The starting design was a 93-residue helical minibinder, modelled against a putative glutathione S-transferase-related protein from Rhodobacterales. All structures and outcomes described here are computed predictions, not experimental results.

Target sequence: MADLHLHRILKAPRSAVWDCWTNPEHIPQWFAPKPVVTRVLAFDPRPGGAFDIVMSMNGEEFPHQPGCFLEVVPQERLTWTSALGPDFRPVDATGAPFLFTATLTFADHPEGTDYRVVARHKDEASAQAHEEMGFSQGWGTVAEQLGAYAATLGR

Starting design: SDDDEIDPEAVRREVRRDRRMLERLLRRLRRIARGNPRRRLYEAIADEVEEALEKLEEFEENDGYGDADAVVAIFTPIATAFALLYVAFLYQN

Co-folded model of the target and the binder:
């Protein structure tokens, strides 16, 4: 099994959390830690739709590699991958530490949203490498930013 | 109130674990930065992580484990440092 998991109860309505993930106008507000800035190049949550963002810090951009969405089940489930670009085109994985496919699920909870992430990898070595570079800490931090920002939208 | 009570020993274990991981990842980041065309970007991230480690050191020197406000405050720079490192490693090429 080559999966990593994250589970949080986000203190915001499920619809707000969903909107934060699926409306590209919200992505820059929560997707990266300060002082990293996120800019959306293309973001089309549908099977094969682009998941294409650029992160920068101090005016310098990180390397850019578009991914794509695989599943979009409104208000319930979102799957995207770093292994395929838009229209399901295989990426050039040269130099990438690993590739992964993430499924996010969103359910109502008395305190907000039951938010779960599963990151799937080719093998256990890839999952371990991802964990060792801070998957739990990085995704956990971003999940807290998501919950806090979604709460400001609150409905 | 009960919502504000913090278990100092649990916090101590978590802070120490996080410190060791941050230090390890910072060393990894510095290895990646050597000879990298984006060295300035990775060094800027390293500086942010160093600042978080300095705050953590001050927190420990001030015996912050028994202070609920200090405990809440220290996890922000720790979390930010981890997220910065994660972004750097995810996009390292």
């Amino acid at each position: 099994m080559a999966d990593l998991h994250l589970h949080r109860i986000l203190k915001a309505p499920r619809s707000a959390v969903w909107d934060c993930w699926t409306n590209p106008e919200h992505i820059p507000q929560w997707f990266a830690p300060k002082p990293v800035v996120t800019r959306v190049l293309a973001f089309d949550p549908r099977p094969g739709g682009a998941f294409d963002i650029v992160m920068s810090m101090n005016g310098e951009e990180f390397p850019h590699q578009p991914g794509c969405f695989l599943e979009v089940v409104p208000q319930e489930r979102l799957t995207w991958t770093s292994a395929l670009g838009p229209d399901f085109r295989p990426v050039d994985a040269t130099g990438a530490p690993f590739l992964f496919t993430a499924t996010l699920t969103f359910a109502d909870h008395p305190e907000g949203t039951d938010y779960r992430v599963v990151a799937r990898h080719k093998d256990e070595a890839s999952a371990q490498a991802h964990e060792e570079m801070g998957f739990s800490q990085g995704w956990g931090t971003v999940a807290e930013q998501l919950g806090a920002y979604a709460a400001t939208l609150g409905r | 109130s009960d919502d504000d009570e913090i278990d100092p020993e649990a916090v101590r274990r978590e802070v120490r674990r996080d410190r060791r991981m941050l230090e390890r990842l910072l060393r990894r980041l510095r290895r990646i930065a050597r000879g990298n065309p984006r060295r300035r970007l990775y060094e800027a991230i390293a500086d942010e992580v160093e600042e978080a480690l300095e705050k953590l050191e001050e927190f420990e020197e001030n015996d912050g484990y028994g202070d609920a406000d200090a405990v809440v405050a220290i996890f922000t720079p720790i979390a930010t440092a981890f997220a910065l490192l994660y972004v750097a490693f995810l996009y390292q090429n």

The binder's helix 3 lay against the target's P33 loop and the stretch from H130 to T141. Helix 1 met the target's M133 and Q137 on one side, while helix 2 covered its P35, M57 and F62 on the other.

## Trial 1: M21H+F82Y

The binder's M21, in helix 1, and F82, in helix 3, both rested against the target's Q137. The predicted change in binding for M21H+F82Y was essentially none, so the starting design was retained. Y82 kept its contact, while H21 hydrogen-bonded to the backbone of the target's E132, and the binder's R24 formed a salt bridge with that glutamate. Lost packing at the target's P33 and T141 may have offset these gains.

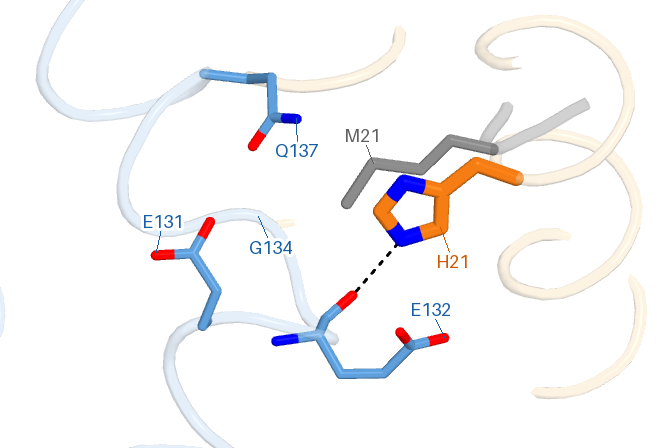
M21H near the target's E132 and Q137, with the old side chain gray, the new one orange and target residues blue. Here and below, any dashes link polar atoms that lie close in one sampled model; the description keeps to bonds found in a majority of the models.

## Trial 2: M21N+R28G

In helix 1, M21 touched the target's Q137 and R28 grazed its M133. Under M21N+R28G, predicted affinity went down. Neither new residue held a contact. Asparagine may have been too short, and glycine tends to destabilize helices.

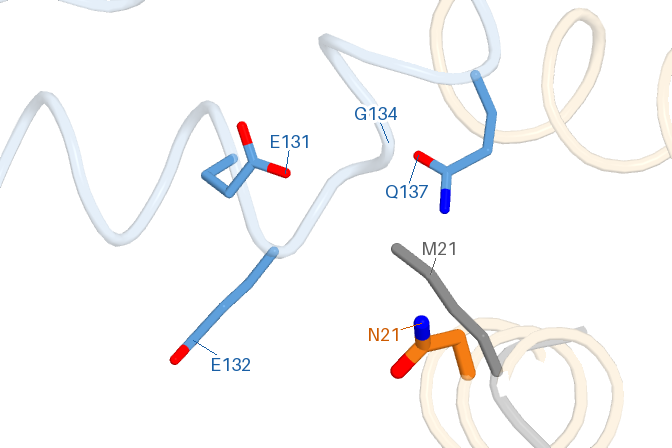
M21N near the target's E132, G134 and Q137.

## Trial 3: M21I+R40G

M21, beside the target's Q137, was replaced along with R40 of helix 2, which brushed the target's E60. M21I+R40G was likely a setback. G40 remained marginally in touch, but I21 lost contact. Branched isoleucine lacks methionine's flexible reach, although the helical glycine could also have been responsible.

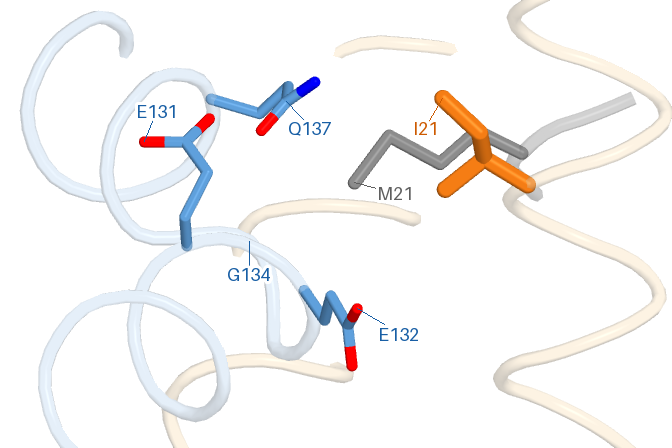
M21I near the target's E132, G134 and Q137.

## Trial 4: R40E+L41Q

Next to R40 and its faint contact with the target's E60, L41 lay against the target's M57 and F62 and made a backbone hydrogen bond to E60. With R40E+L41Q, modelled binding went down. The binder adopted a different pose, with Q41 at the target's P63 and E40 out of contact. Glutamine probably suited the hydrophobic patch poorly, and the target's E60 may have repelled the new glutamate.

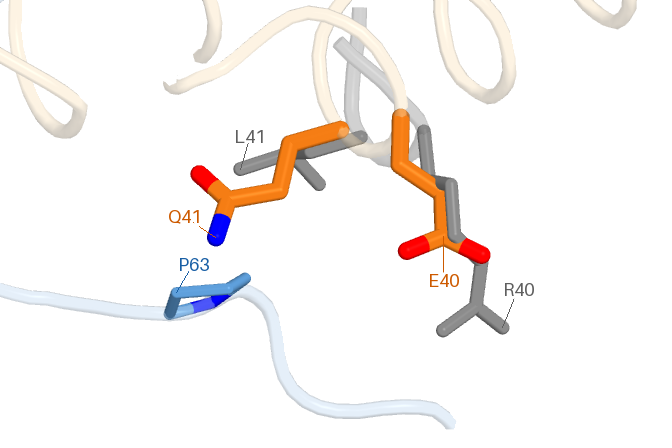
R40E+L41Q near the target's P63, with the old binder laid onto the new pose.

## Trial 5: F82I+F89L

In helix 3, F82 leaned on the target's Q137 and F89 on its M133. The binder bearing F82I+F89L was predicted to stick better than the starting design, and became the best design so far. Both smaller side chains kept their partners, and the binder's D18 gained a hydrogen bond to the target's Q137, though some packing elsewhere disappeared. Aliphatic residues may have fitted more comfortably than rings, but neither substitution was tested alone.

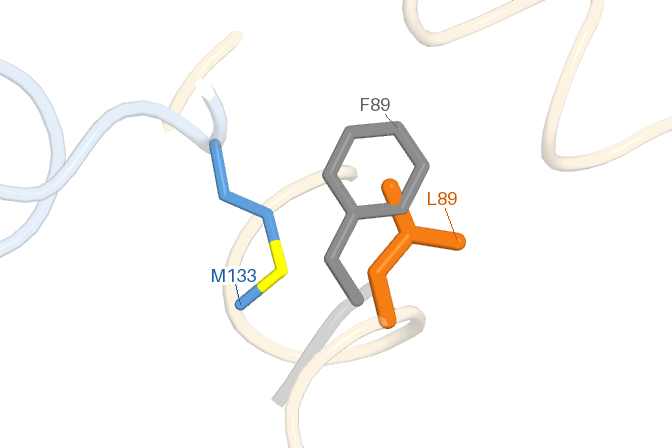
F89L beside the target's M133.

## Trial 6: L41R+Y86L

L41 now touched the target's E60 and F62. Y86, in helix 3, nestled among the target's M133, G134 and F135 and hydrogen-bonded to its H130 and W139. Once L41R+Y86L was made, the binder was expected to grip far more loosely than the best design so far. No reliable bound arrangement emerged. Leucine cannot supply tyrosine's hydroxyl, and arginine brings charge to a hydrophobic patch, so either could have been costly.

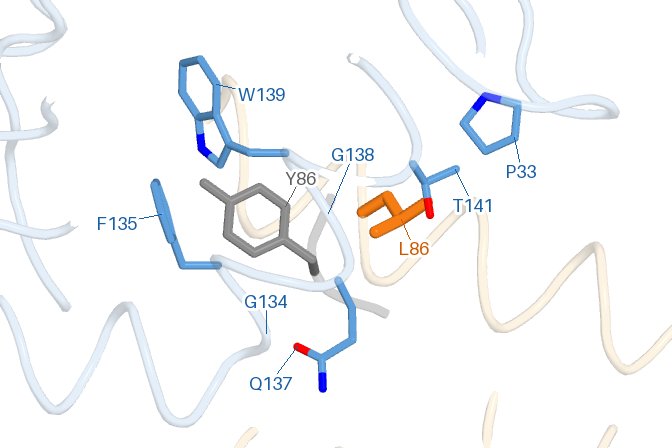
Y86L near the target's G134, F135 and W139.

## Trial 7: M21E+R24W

In helix 1, M21 contacted the target's E132 and Q137, and R24 hydrogen-bonded to the E132 backbone. The computed change for M21E+R24W was a large decrease in binding. E21 only skimmed the target, W24 made no lasting contact, and the binder's D18 lost its hydrogen bond. Adding negative charge and removing positive charge beside the target's E131 and E132 was plausibly unfavorable.

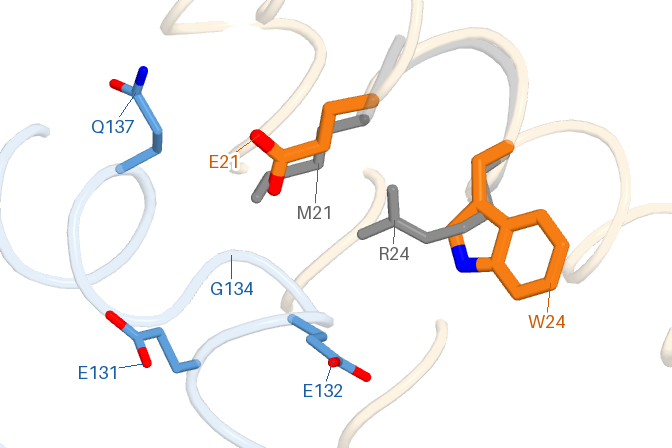
M21E+R24W near the target's E131, E132 and Q137.

## Trial 8: M21F+R38L

M21 sat against the target's E132 and Q137, while R38, in a binder loop, touched the target's P63 and hydrogen-bonded to its E61 backbone. Under M21F+R38L, predicted affinity fell sharply. The pose changed, leaving F21 against the target's G134 and Q137 and L38 without a partner. Losing the arginine's hydrogen bond or accommodating the rigid ring could have displaced the binder.

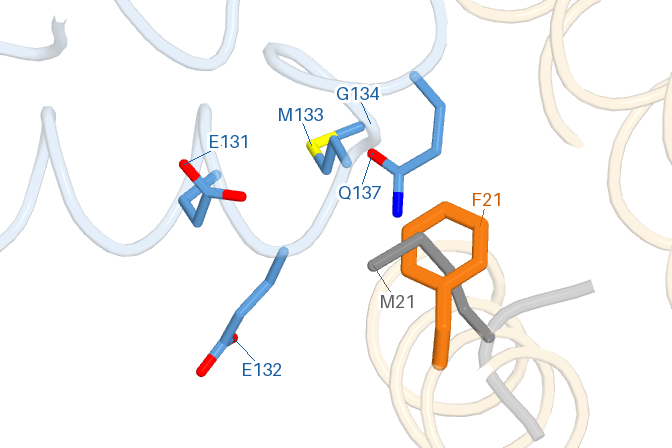
M21F near the target's G134 and Q137.

## Trial 9: R24Q+L41F

R24 bonded to the target's E132 backbone, and L41 met its E60 and F62. R24Q+L41F was likely a major setback. In the resulting, different pose, F41 still reached the target's F62, but Q24 held no contact. Hydrophobicity at position 41 was therefore not enough, perhaps because shape mattered too or because R24 was needed.

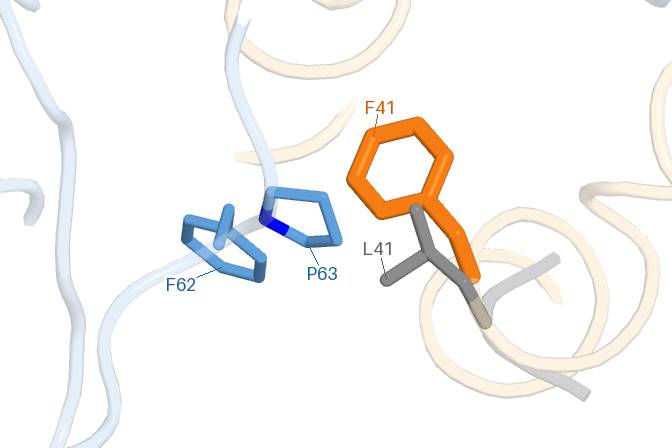
L41F near the target's F62 and P63, with the old binder laid onto the new pose.

## Trial 10: N62E+T80N

The binder's N62, in helix 2, had no stable target contact, and T80, in helix 3, just reached the target's K34 and T141. With N62E+T80N, modelled binding went up, making this the best design so far. N80 hydrogen-bonded to the target's K34 backbone, and the binder's M21 added contact with the target's G134. The new bond offers the simplest explanation, although E62, still away from the target, may have helped indirectly.

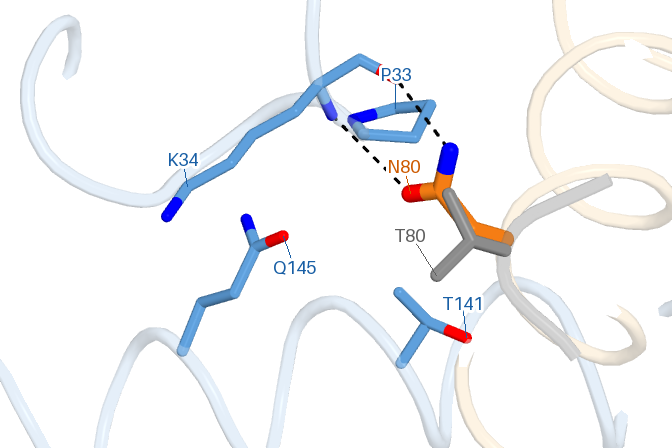
T80N near the target's P33, K34 and T141.

## Trial 11: A44G+E48R

In helix 2, A44 grazed the target's M57 and N58, and E48 lay against its P35 and M57. The binder bearing A44G+E48R was predicted to stick much worse than the best design so far. Both positions lost contact, and the hydrogen bonds from the binder's D18 and A79 vanished. Glycine may have loosened the helix, or arginine may have fitted poorly where glutamate had packed.

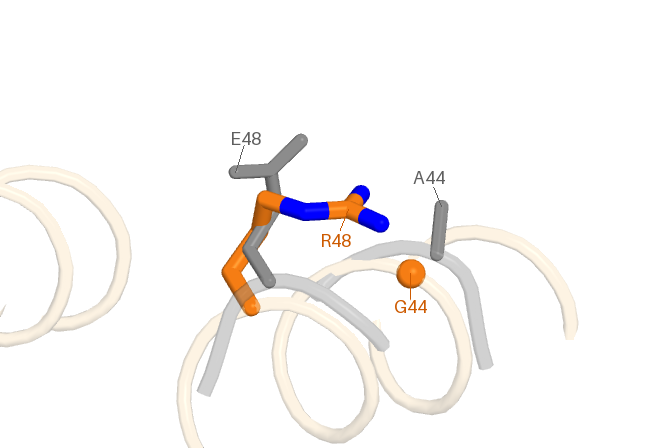
A44G+E48R, with the old binder laid onto the new pose and no target residue close enough to draw.

## Trial 12: R17K+Y91S

R17, in helix 1, brushed the target's Q137, and Y91, in the binder's tail, rested on the target's P63. Once R17K+Y91S was made, the expected grip was far looser. The pose shifted, K17 lost contact, and S91 formed a backbone-to-backbone hydrogen bond with the target's Q65. That bond and new contacts from the binder's R28 apparently could not replace the ring against proline and the lost packing around the binder's M21.

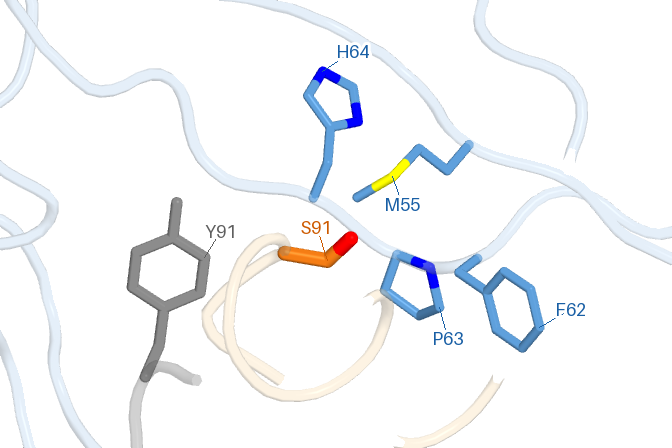
Y91S near the target's F62 and P63, with the old binder laid onto the new pose.

## Trial 13: I82Q+Y86E

I82 touched the target's Q137, while Y86 lay among its M133, G134 and F135, bonding to H130 and W139. The predicted change for I82Q+Y86E was a large drop in binding. Q82 kept its contact and E86 kept the hydrogen-bond partners, but packing against the target's M133 and F135 was lost. This suggests that the site needed the ring as well as the bonds, or disfavored an enclosed charge, though Q82 may have contributed.

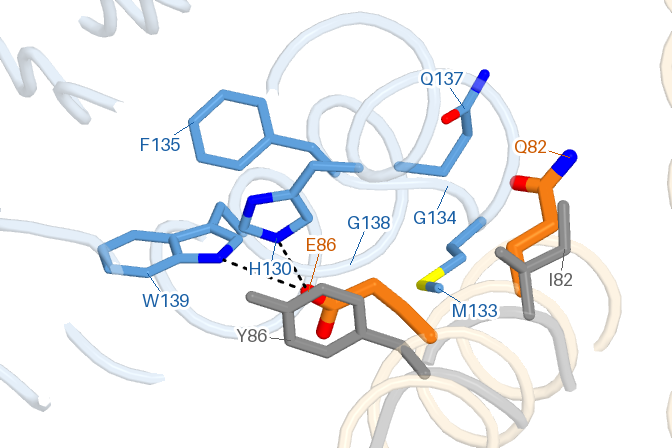
I82Q+Y86E near the target's H130, Q137 and W139.

## Trial 14: A79I+A83S

In helix 3, the backbone of A79 hydrogen-bonded to the target's T141, and A83 fitted against its P33 and T141. Under A79I+A83S, predicted affinity held steady, so the pair was not kept. I79 met the target's Q137 instead. S83 preserved the packing and hydrogen-bonded to the target's T141 and Q137 backbone. The bonds lost at binder positions 18 and 79 may have cancelled those gains.

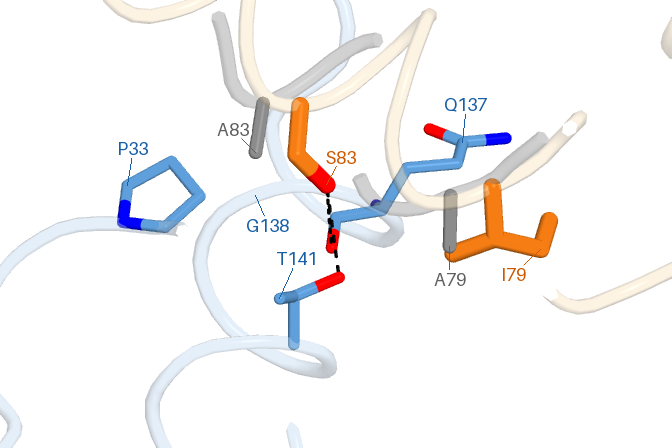
A79I+A83S near the target's P33, Q137 and T141.

## Trial 15: L25A+A79L

L25, in helix 1, covered the target's M133, and A79 made its backbone bond to the target's T141. L25A+A79L was likely a severe setback. L79 reached the target's Q137, but A25 touched nothing, and the binder's M21 and R24 lost their hold on the target's E132. Since a larger residue at 79 had just been tolerated, shortening L25 was the likelier cause.

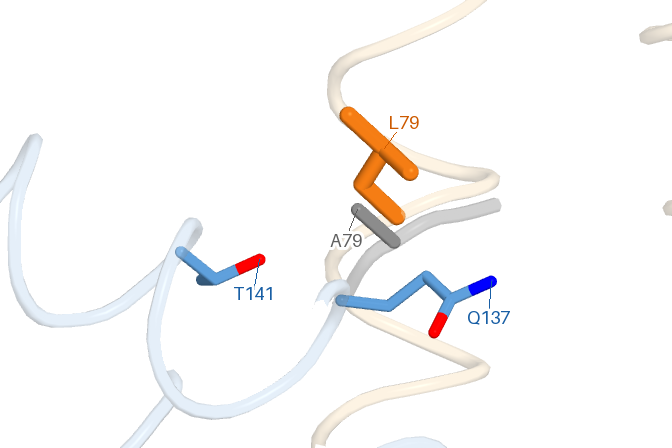
A79L near the target's Q137 and T141.

## Trial 16: L25S+Y42K

L25 lay over the target's M133, and Y42, in helix 2, lightly touched its P63. With L25S+Y42K, modelled binding went down steeply. S25 only skimmed the target's E132, K42 had no partner, and the binder's M21 and R24 again let go of that glutamate. The repeated pattern suggests that leucine braced helix 1 against the target, though Y42K may have added to the loss.

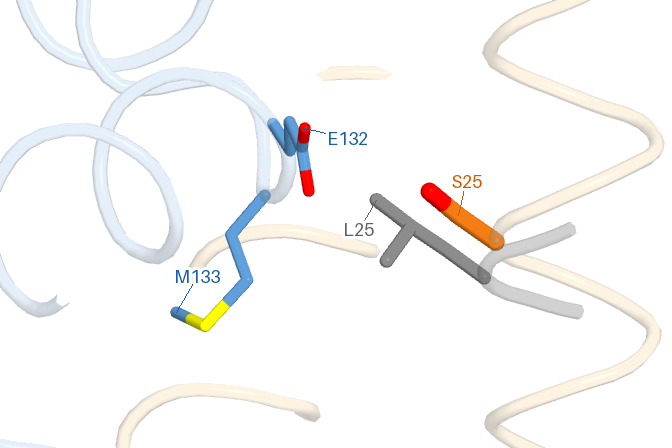
L25S near the target's E132 and M133.

## Trial 17: A79L+I82L

A79 bonded through its backbone to the target's T141, and I82 sat against its Q137. The binder bearing A79L+I82L was predicted to stick about as well as the best design so far, which was retained. Both leucines preserved those interactions, while contacts were lost in helix 1 and gained elsewhere. Tolerance of A79L here further implicated L25A in trial 15.

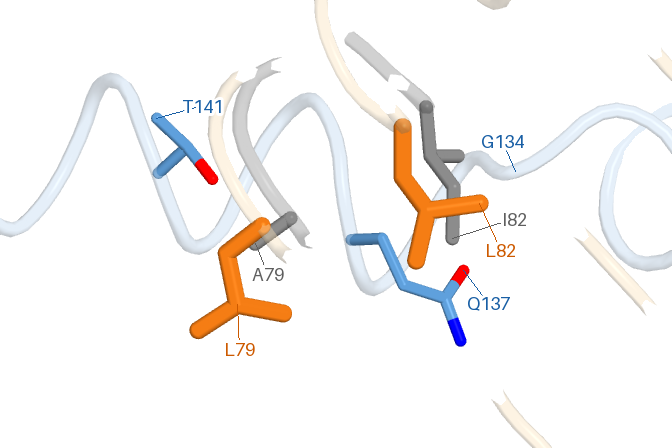
A79L+I82L near the target's G134, Q137 and T141.

## What the predictions favor

The best design overall came from trial 10 and carried N62E+T80N+F82I+F89L. It had a confidently modelled interface and was predicted to bind better than the starting design.

Final design: SDDDEIDPEAVRREVRRDRRMLERLLRRLRRIARGNPRRRLYEAIADEVEEALEKLEEFEEEDGYGDADAVVAIFTPIANAIALLYVALLYQN

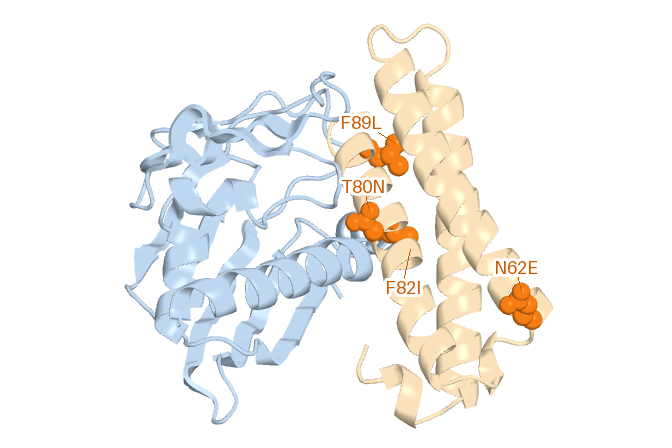
The final complex, with the target pale blue, the binder pale orange and side chains that differ from the start as orange spheres.

Because substitutions came in pairs, preferences at single positions remain inferences. The predictions favor a central tyrosine at binder position 86, combining ring packing with hydrogen bonds to the target's H130 and W139. Around it, the binder's L25, L89 and L90 cover the target's M133, while A83, L84 and V87 meet its P33. Binder position 82 suits an aliphatic residue, and 83 accepts small alanine or serine.

On the other flank, the predictions favor the binder's L41 and I45 against the target's F62, E48 against its P35 and M57, and Y91 against its P63. At the edges, they favor flexible M21 near the target's Q137, with R24, R38 and N80 bonding to the target backbone at E132, E61 and K34, respectively.

They argue against shortening the binder's L25, removing the rings at 86 or 91, putting polar or bulkier residues at 41, placing glycine in helices, and adding negative charge beside the target's glutamates. Extra hydrogen bonds brought no predicted gain when they came with the loss of important packing.